The target is a coactosin family protein from Streptomyces.

Target sequence: MEISADVKDAYETVRRSDSSIRWATFVYSGNVLVLDQTGSDHEAFLARLPQDAPVFAYYRAEVPVADATRTRFAFITWVGSNTSPLKKGKIPVDKPAIKQIIKDFSADITTSDPAELAYERIQDKLSAASY

Starting minibinder sequence: SSNLSPEEEKELLEFLRYWLKLSKKASEEELEEIFIEYFTIDDLREIYRMLNEFETEDEDIKSIIRLLKRIIERILSRQ

Folding the sequences together gives this model.
């Protein structure tokens, strides 16, 4: 697969401490992974998750750790429940190449259930992660 | 005999080539874990049907078909 330079650029934007951008979504365009959207609003993030296709995402969240609030990052693989099985089968083959670009995360979340991507559920997975 | 549409055959062959490549780097047990992670039971039944209908003389493609059918059969036997 090919990965557009926009994917790395958006990843770095979400990672920068001085950025207000909290998440980026990435989608297939043919055999190329491209930037879909960036944003800061969680409901806008959820709106990018179709029922019939995969979406990859990089997500910055503030999580409570002991007496502090920490910034932590999740790599998210959304698999819409109506995605064809042959398309689902490309995801595990392509994911290692994506992770060569999106390296800095403490949780790796794969789900077809939008409830698992509620903001507090993302926070829970990031709080439980061992670094 | 193949009852797959030309589009289904093309997509299935691409899928098989991807999984053949992955099978050279992963154990059968690791491939099974990935199948459980990404596929519902209904997905597995659809893939299995397509594998049974696909005709090929390519020995590498035949070998990955046998491997994937074995994995699917094992998963389906546990439900």
């Amino acid at each position: 697969m090919e990965i557009s330079a926009d994917v790395k650029d958006a990843y770095e934007t979400v990672r920068r401490s001085d950025s207000s951008i909290r998440w980026a979504t990435f989608v297939y365009s043919g055999n190329v992974l491209v930037l879909d959207q960036t944003g800061s609003d969680h409901e806008a993030f959820l709106a990018r998750l179709p029922q019939d296709a995969p979406v990859f995402a990089y997500y910055r969240a503030e999580v409570p750790v002991a007496d502090a609030t920490r910034t932590r990052f999740a790599f998210i693989t959304w698999v819409g429940s109506n995605t064809s099985p042959l398309k689902k089968g490309k995801i595990p083959v392509d994911k290692p190449a994506i992770k060569q670009i999106i390296k800095d995360f403490s949780a790796d979340i794969t789900t077809s259930d939008p409830a698992e991507l509620a903001y507090e559920r993302i926070q829970d997975k990031l709080s439980a992660a061992s670094y | 005999s193949s009852n797959l549409s030309p589009e289904e055959e093309k997509e299935l062959l691409e899928f098989l080539r991807y999984w053949l490549k992955l099978s050279k780097k992963a154990s059968e047990e690791e491939l099974e874990e990935i199948f459980i992670e990404y596929f519902t039971i209904d997905d597995l039944r659809e893939i299995y049907r397509m594998l049974n209908e696909f005709e090929t003389e390519d020995e590498d493609i035949k070998s990955i078909i046998r491997l994937l059918k074995r994995i699917i059969e094992r998963i389906l036997s546990r439900q």

All structures and binding effects here were computed, not measured, and may be mistaken.

## Variant 1: L22F

Variant L22F was predicted to preserve affinity. In the binder's first helix, leucine and phenylalanine both rested against target V93. The larger ring found no additional partner, which may explain the tie. The starting sequence remained the working design.

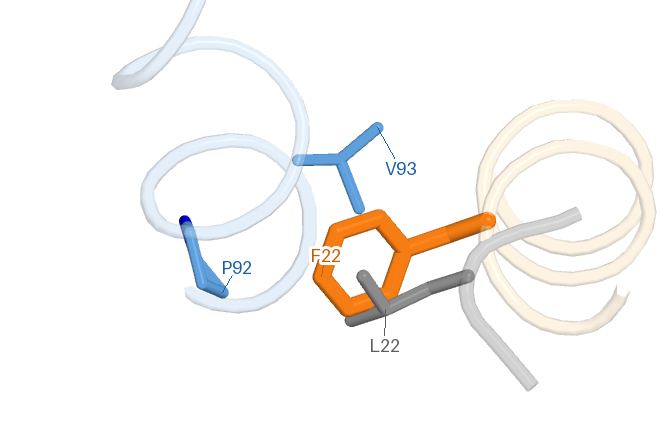
L22F is shown beside target P92 and V93, with the old side chain gray, the new one orange and target residues blue. These views use one predicted model apiece and draw its polar contacts as dashes; some don't hold up in repeat predictions, and the text doesn't count them.

## Variant 2: L12V+E37F

With L12V+E37F, the modelled complex was likely tighter than with the working design. In helix 1, valine kept the leucine's contact with target L86. In helix 2, glutamate had lacked a stable partner, whereas phenylalanine reached target T110. That added packing plausibly helped, although neither change was tested alone. Both were carried forward.

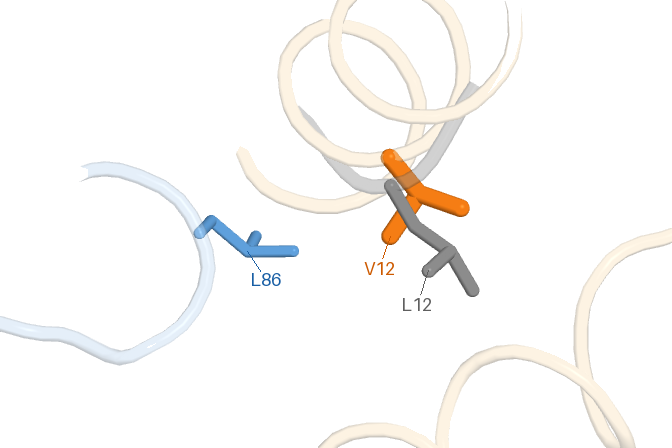
L12V is shown with target L86.

## Variant 3: L22I+E46L

The pair L22I+E46L worsened predicted binding and was dropped. Isoleucine still touched target V93, and leucine in helix 3 met target P85 as the glutamate had. Binder V12 lost target L86. Isoleucine's branching near the backbone may suit helix 1 less well, but the contacts did not single out either change.

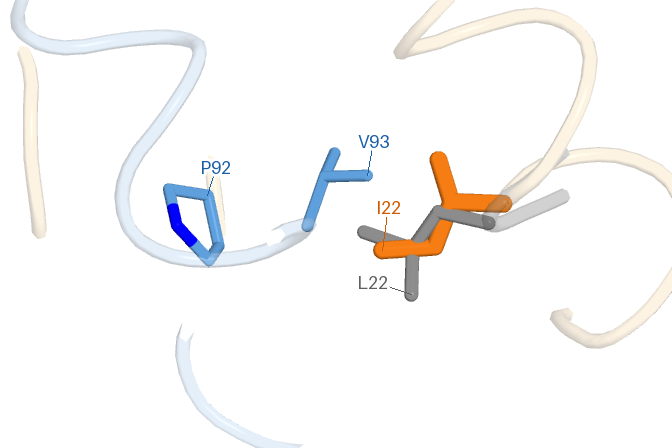
L22I is shown with target P92 and V93.

## Variant 4: Y38F+F39Q

Variant Y38F+F39Q was predicted to lower affinity and was not kept. Binder Y38, in helix 2, had lain against target I91 and P92 and hydrogen-bonded to K95. Without the hydroxyl, the ring moved to target V79 and T110 through S112, with a backbone hydrogen bond to K88.

In the adjoining binder loop, F39 had covered target P85, K88 and G89; glutamine held only P85, hydrogen-bonding to its backbone. Binder W19 also slid from target G89 and P92 to V93. The new contacts apparently could not replace the original fit.

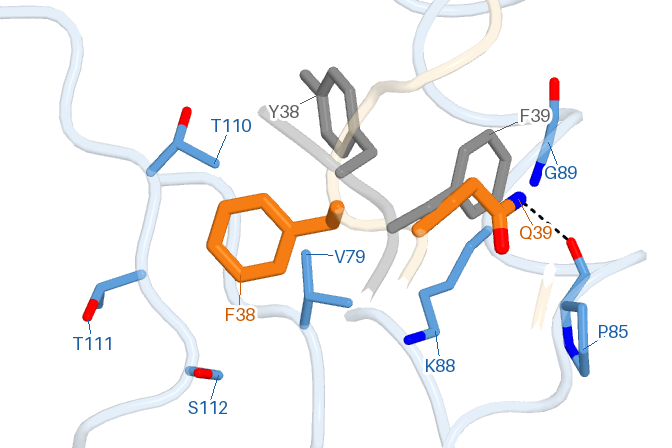
Y38F+F39Q is shown with target V79, P85, K88, G89 and T110 through S112.

## Variant 5: F15L+F37M

The modelled complex bearing F15L+F37M was about as tight as before, so the working design stood. In helix 1, F15 had touched target L86 and G89, while leucine touched G89 and K90. Methionine kept the contact with target T110. Binder Y38 gained target V79, and binder L22 lost V93. Nonaromatic hydrophobic side chains seemed adequate at both changed positions.

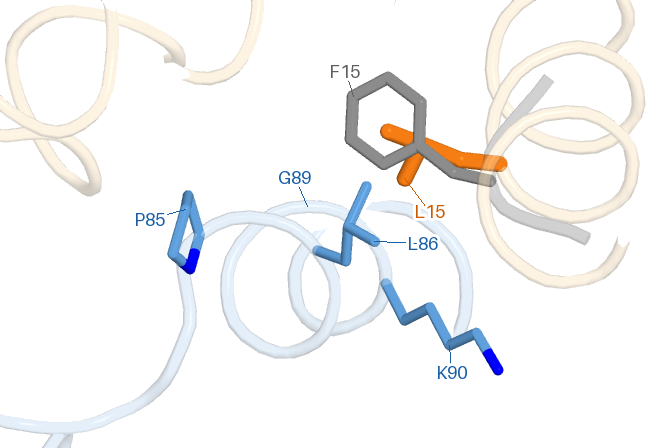
F15L is shown with target P85, L86, G89 and K90.

## Variant 6: F37E+F39S

The pair F37E+F39S sharply worsened predicted binding and was discarded. Glutamate gave up target T110, and serine held none of the P85, K88 and G89 patch. Binder V12 and W19 also lost target L86 and P92, respectively. Replacing two rings with polar groups probably removed too much hydrophobic packing.

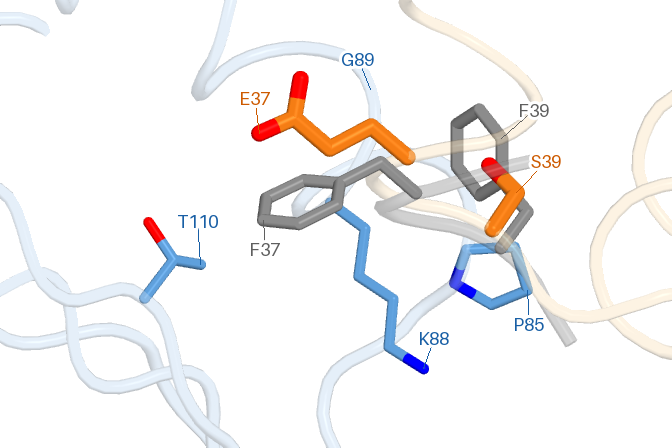
F37E+F39S is shown with target P85, K88, G89 and T110.

## Variant 7: Y38I+M50N

Variant Y38I+M50N was predicted to lower affinity greatly and was set aside. Isoleucine touched target G89 and P92, without the tyrosine's I91 contact or K95 hydrogen bond. In helix 3, methionine had packed against target L86, which the shorter, polar asparagine only grazed.

Binder F15 lost target G89, binder W19 lost its hydrogen bond there, and binder V12 lost L86. New hydrogen bonds from binder E11 to target S84 and binder Y18 to target D94 evidently did not compensate.

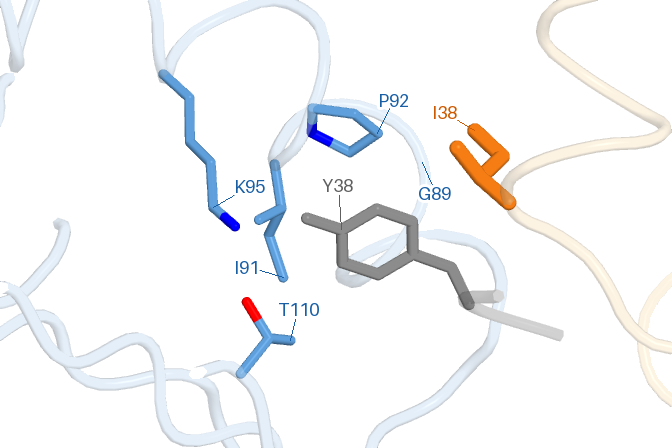
Y38I is shown with target G89, I91, P92, K95 and T110.

## Variant 8: E11R+F15Y

With E11R+F15Y, the complex was predicted to be far looser, and neither change was kept. Both helix 1 residues had touched target L86, and F15 also G89. The variant could not be placed reliably on the target. Arginine near target K87, or a hydroxyl on a nonpolar patch, might be unfavorable, but both explanations are speculative.

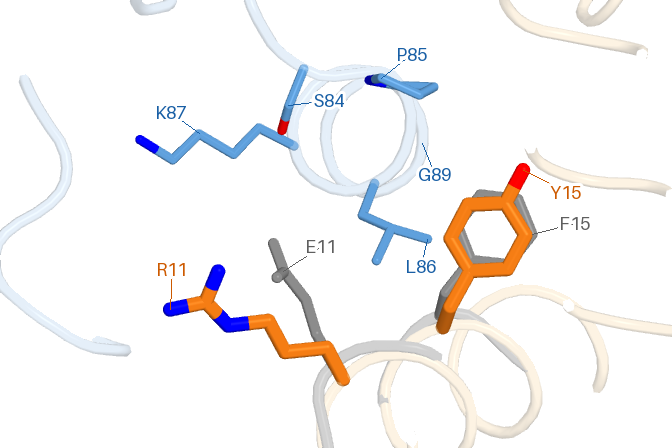
E11R+F15Y is shown with target S84 through K87 and G89.

## Variant 9: E11Y

On its own, E11Y made predicted binding much worse and was dropped. Tyrosine touched target L86 just as glutamate had, so the contacts did not explain the loss. Binder E11 had formed a salt bridge with target K87 in the starting model, hinting that negative charge mattered here.

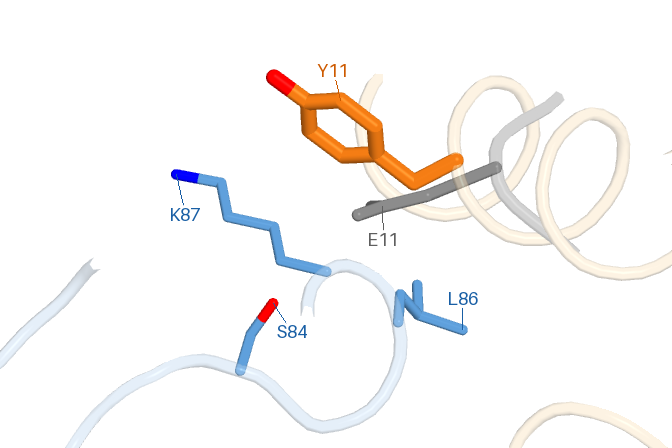
E11Y is shown with target S84, L86 and K87.

## Variant 10: L22I+Y38F

Variant L22I+Y38F was predicted to reduce affinity steeply and was not adopted. Isoleucine retained target V93. Phenylalanine kept target I91 and P92 and added K88, but could not hydrogen-bond to K95. Binder W19 lost its G89 hydrogen bond and P92 contact, and binder F37 lost target T110. The tyrosine hydroxyl may help position these neighbors, though L22I had also appeared in a losing pair.

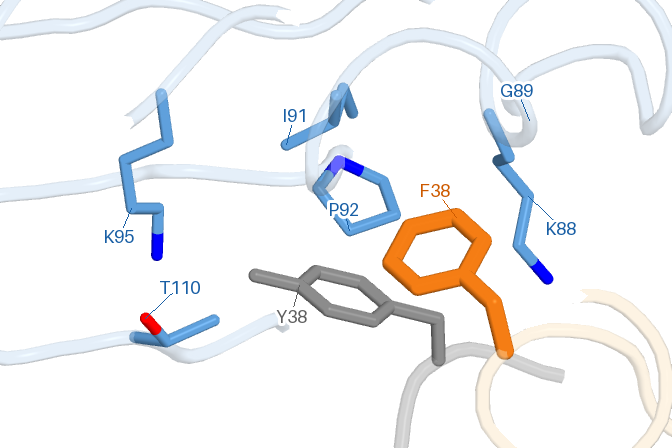
Y38F is shown with target K88, G89, I91, P92, K95 and T110.

## Variant 11: Y18E

The modelled complex bearing Y18E was likely tighter, and this became the working design. In helix 1, tyrosine had lain against target K90 and V93. Glutamate kept only V93 and sat near the like-charged target D94, while binder V12 lost L86. These contacts did not account for the gain, although attraction to the nearby K90 may have contributed.

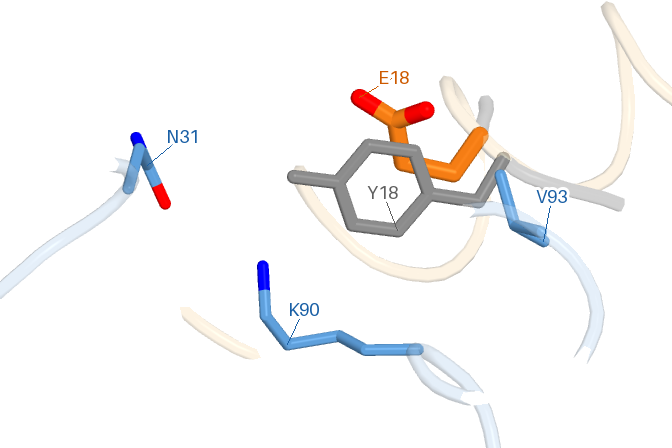
Y18E is shown with target N31, K90 and V93.

## Variant 12: E11D+I47V

The pair E11D+I47V left predicted binding about the same and was not carried forward. Aspartate scarcely reached target L86, valine in helix 3 kept the isoleucine's contact with target P85, and binder F39 lost G89. Compared with E11Y, this suggested that charge mattered more than packing at binder position 11.

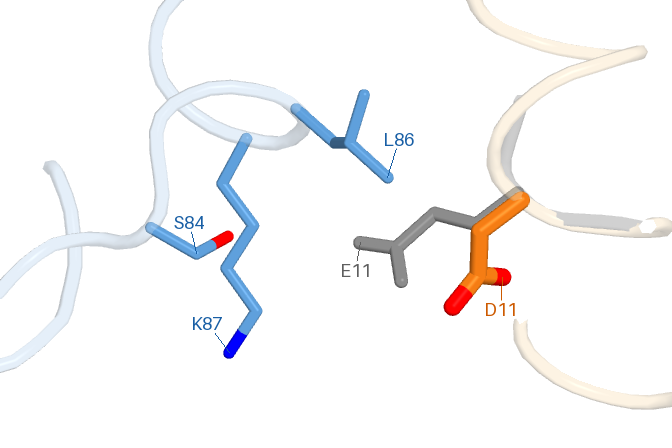
E11D is shown with target S84, L86 and K87.

## Variant 13: E14K+L22F

Variant E14K+L22F was predicted to enhance affinity, and both changes joined the working design. In helix 1, E14 had no consistent partner at this stage; lysine hydrogen-bonded to N31 in a target loop, despite lying near the positive K90. Phenylalanine kept the leucine's contact with target V93. The earlier tie for L22F pointed toward E14K as the cause, but that tie came from a different background.

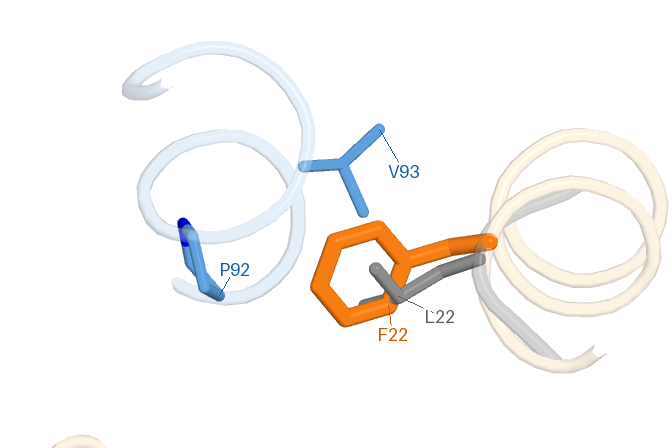
L22F is shown with target P92 and V93.

## Variant 14: D43I

With D43I, the complex was predicted to be much looser, so the aspartate stayed. From helix 3, it had packed against target P85 and K88 and formed a salt bridge with K88. The isoleucine variant gave no dependable binding arrangement, suggesting that the charge pair was an anchor that hydrophobic bulk could not replace.

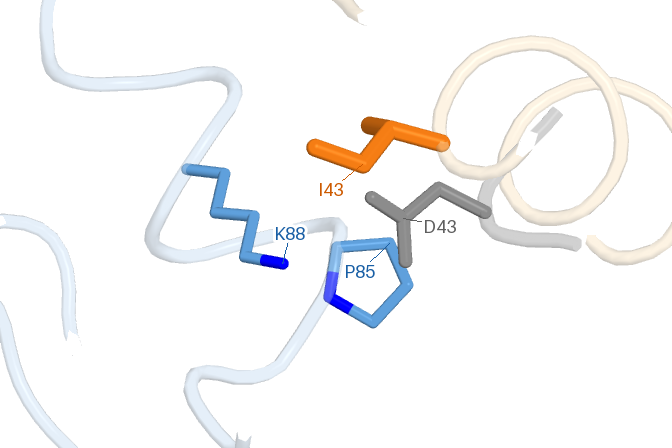
D43I is shown with target P85 and K88.

## Variant 15: K14F

The change K14F had little effect on predicted binding, and lysine was retained. Phenylalanine packed against target N31 instead of hydrogen-bonding to it, and removed the positive charge beside target K90. Reaching N31 may have mattered more than the type of contact.

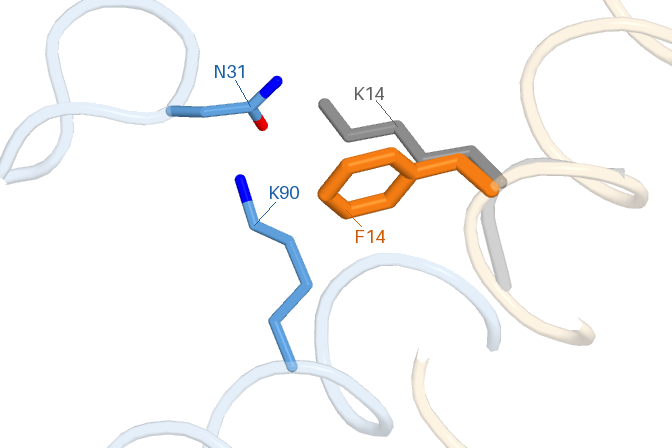
K14F is shown with target N31 and K90.

## Variant 16: E46W

Variant E46W was predicted to preserve affinity and was not kept. Glutamate had touched target P85, while tryptophan spanned P85 and L86. Binder M50 lost L86, however, so the ring seemed to displace an existing contact for no net gain.

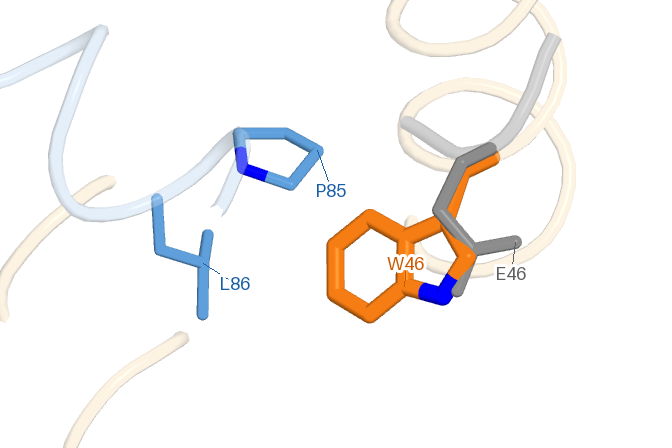
E46W is shown with target P85 and L86.

## The resulting design

The best design came from variant 13 and carried L12V+E14K+Y18E+L22F+E37F. It was predicted to bind far better than the starting design, with a confidently modelled interface in which binder E18 formed a salt bridge with target K90.

Final sequence: SSNLSPEEEKEVLKFLREWLKFSKKASEEELEEIFIFYFTIDDLREIYRMLNEFETEDEDIKSIIRLLKRIIERILSRQ

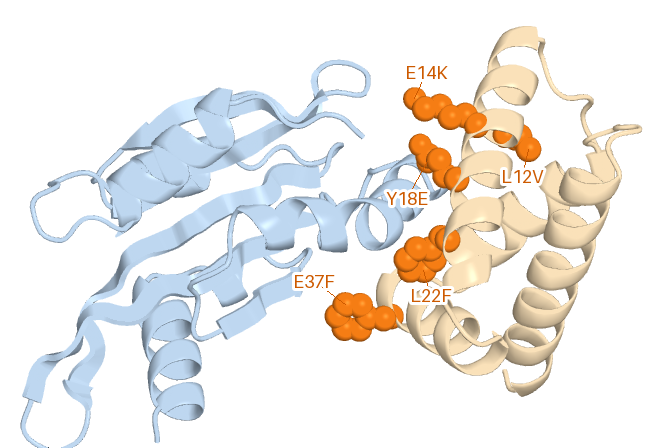
The whole final complex is shown with the target pale blue, the binder pale orange and side chains that differ from the start as orange spheres.

## What the target wants

The predictions favored hydrophobic cover over the target's helical stretch from P85 to V93. Binder F15 and M50 covered L86, F39 and I47 covered P85, I34 met P92, and leucine or phenylalanine at 22 met V93. Phenylalanine or methionine at binder position 37 extended the interface to T110 on a target strand.

Polar contacts appeared to hold this packing in place: binder W19 to the target G89 backbone, Y38 to K95, and D43 to K88. The predictions also favored acidic side chains at binder positions 11 and 18, near target K87 and K90, and lysine or phenylalanine at 14 to reach N31.

The clearest changes to avoid were D43I and E11Y, each strongly unfavorable alone in the models. Replacing Y38, putting a polar residue at 39 or placing isoleucine at 22 also accompanied weaker predicted binding, though only in paired changes. Extra bulk at 46 brought no predicted benefit.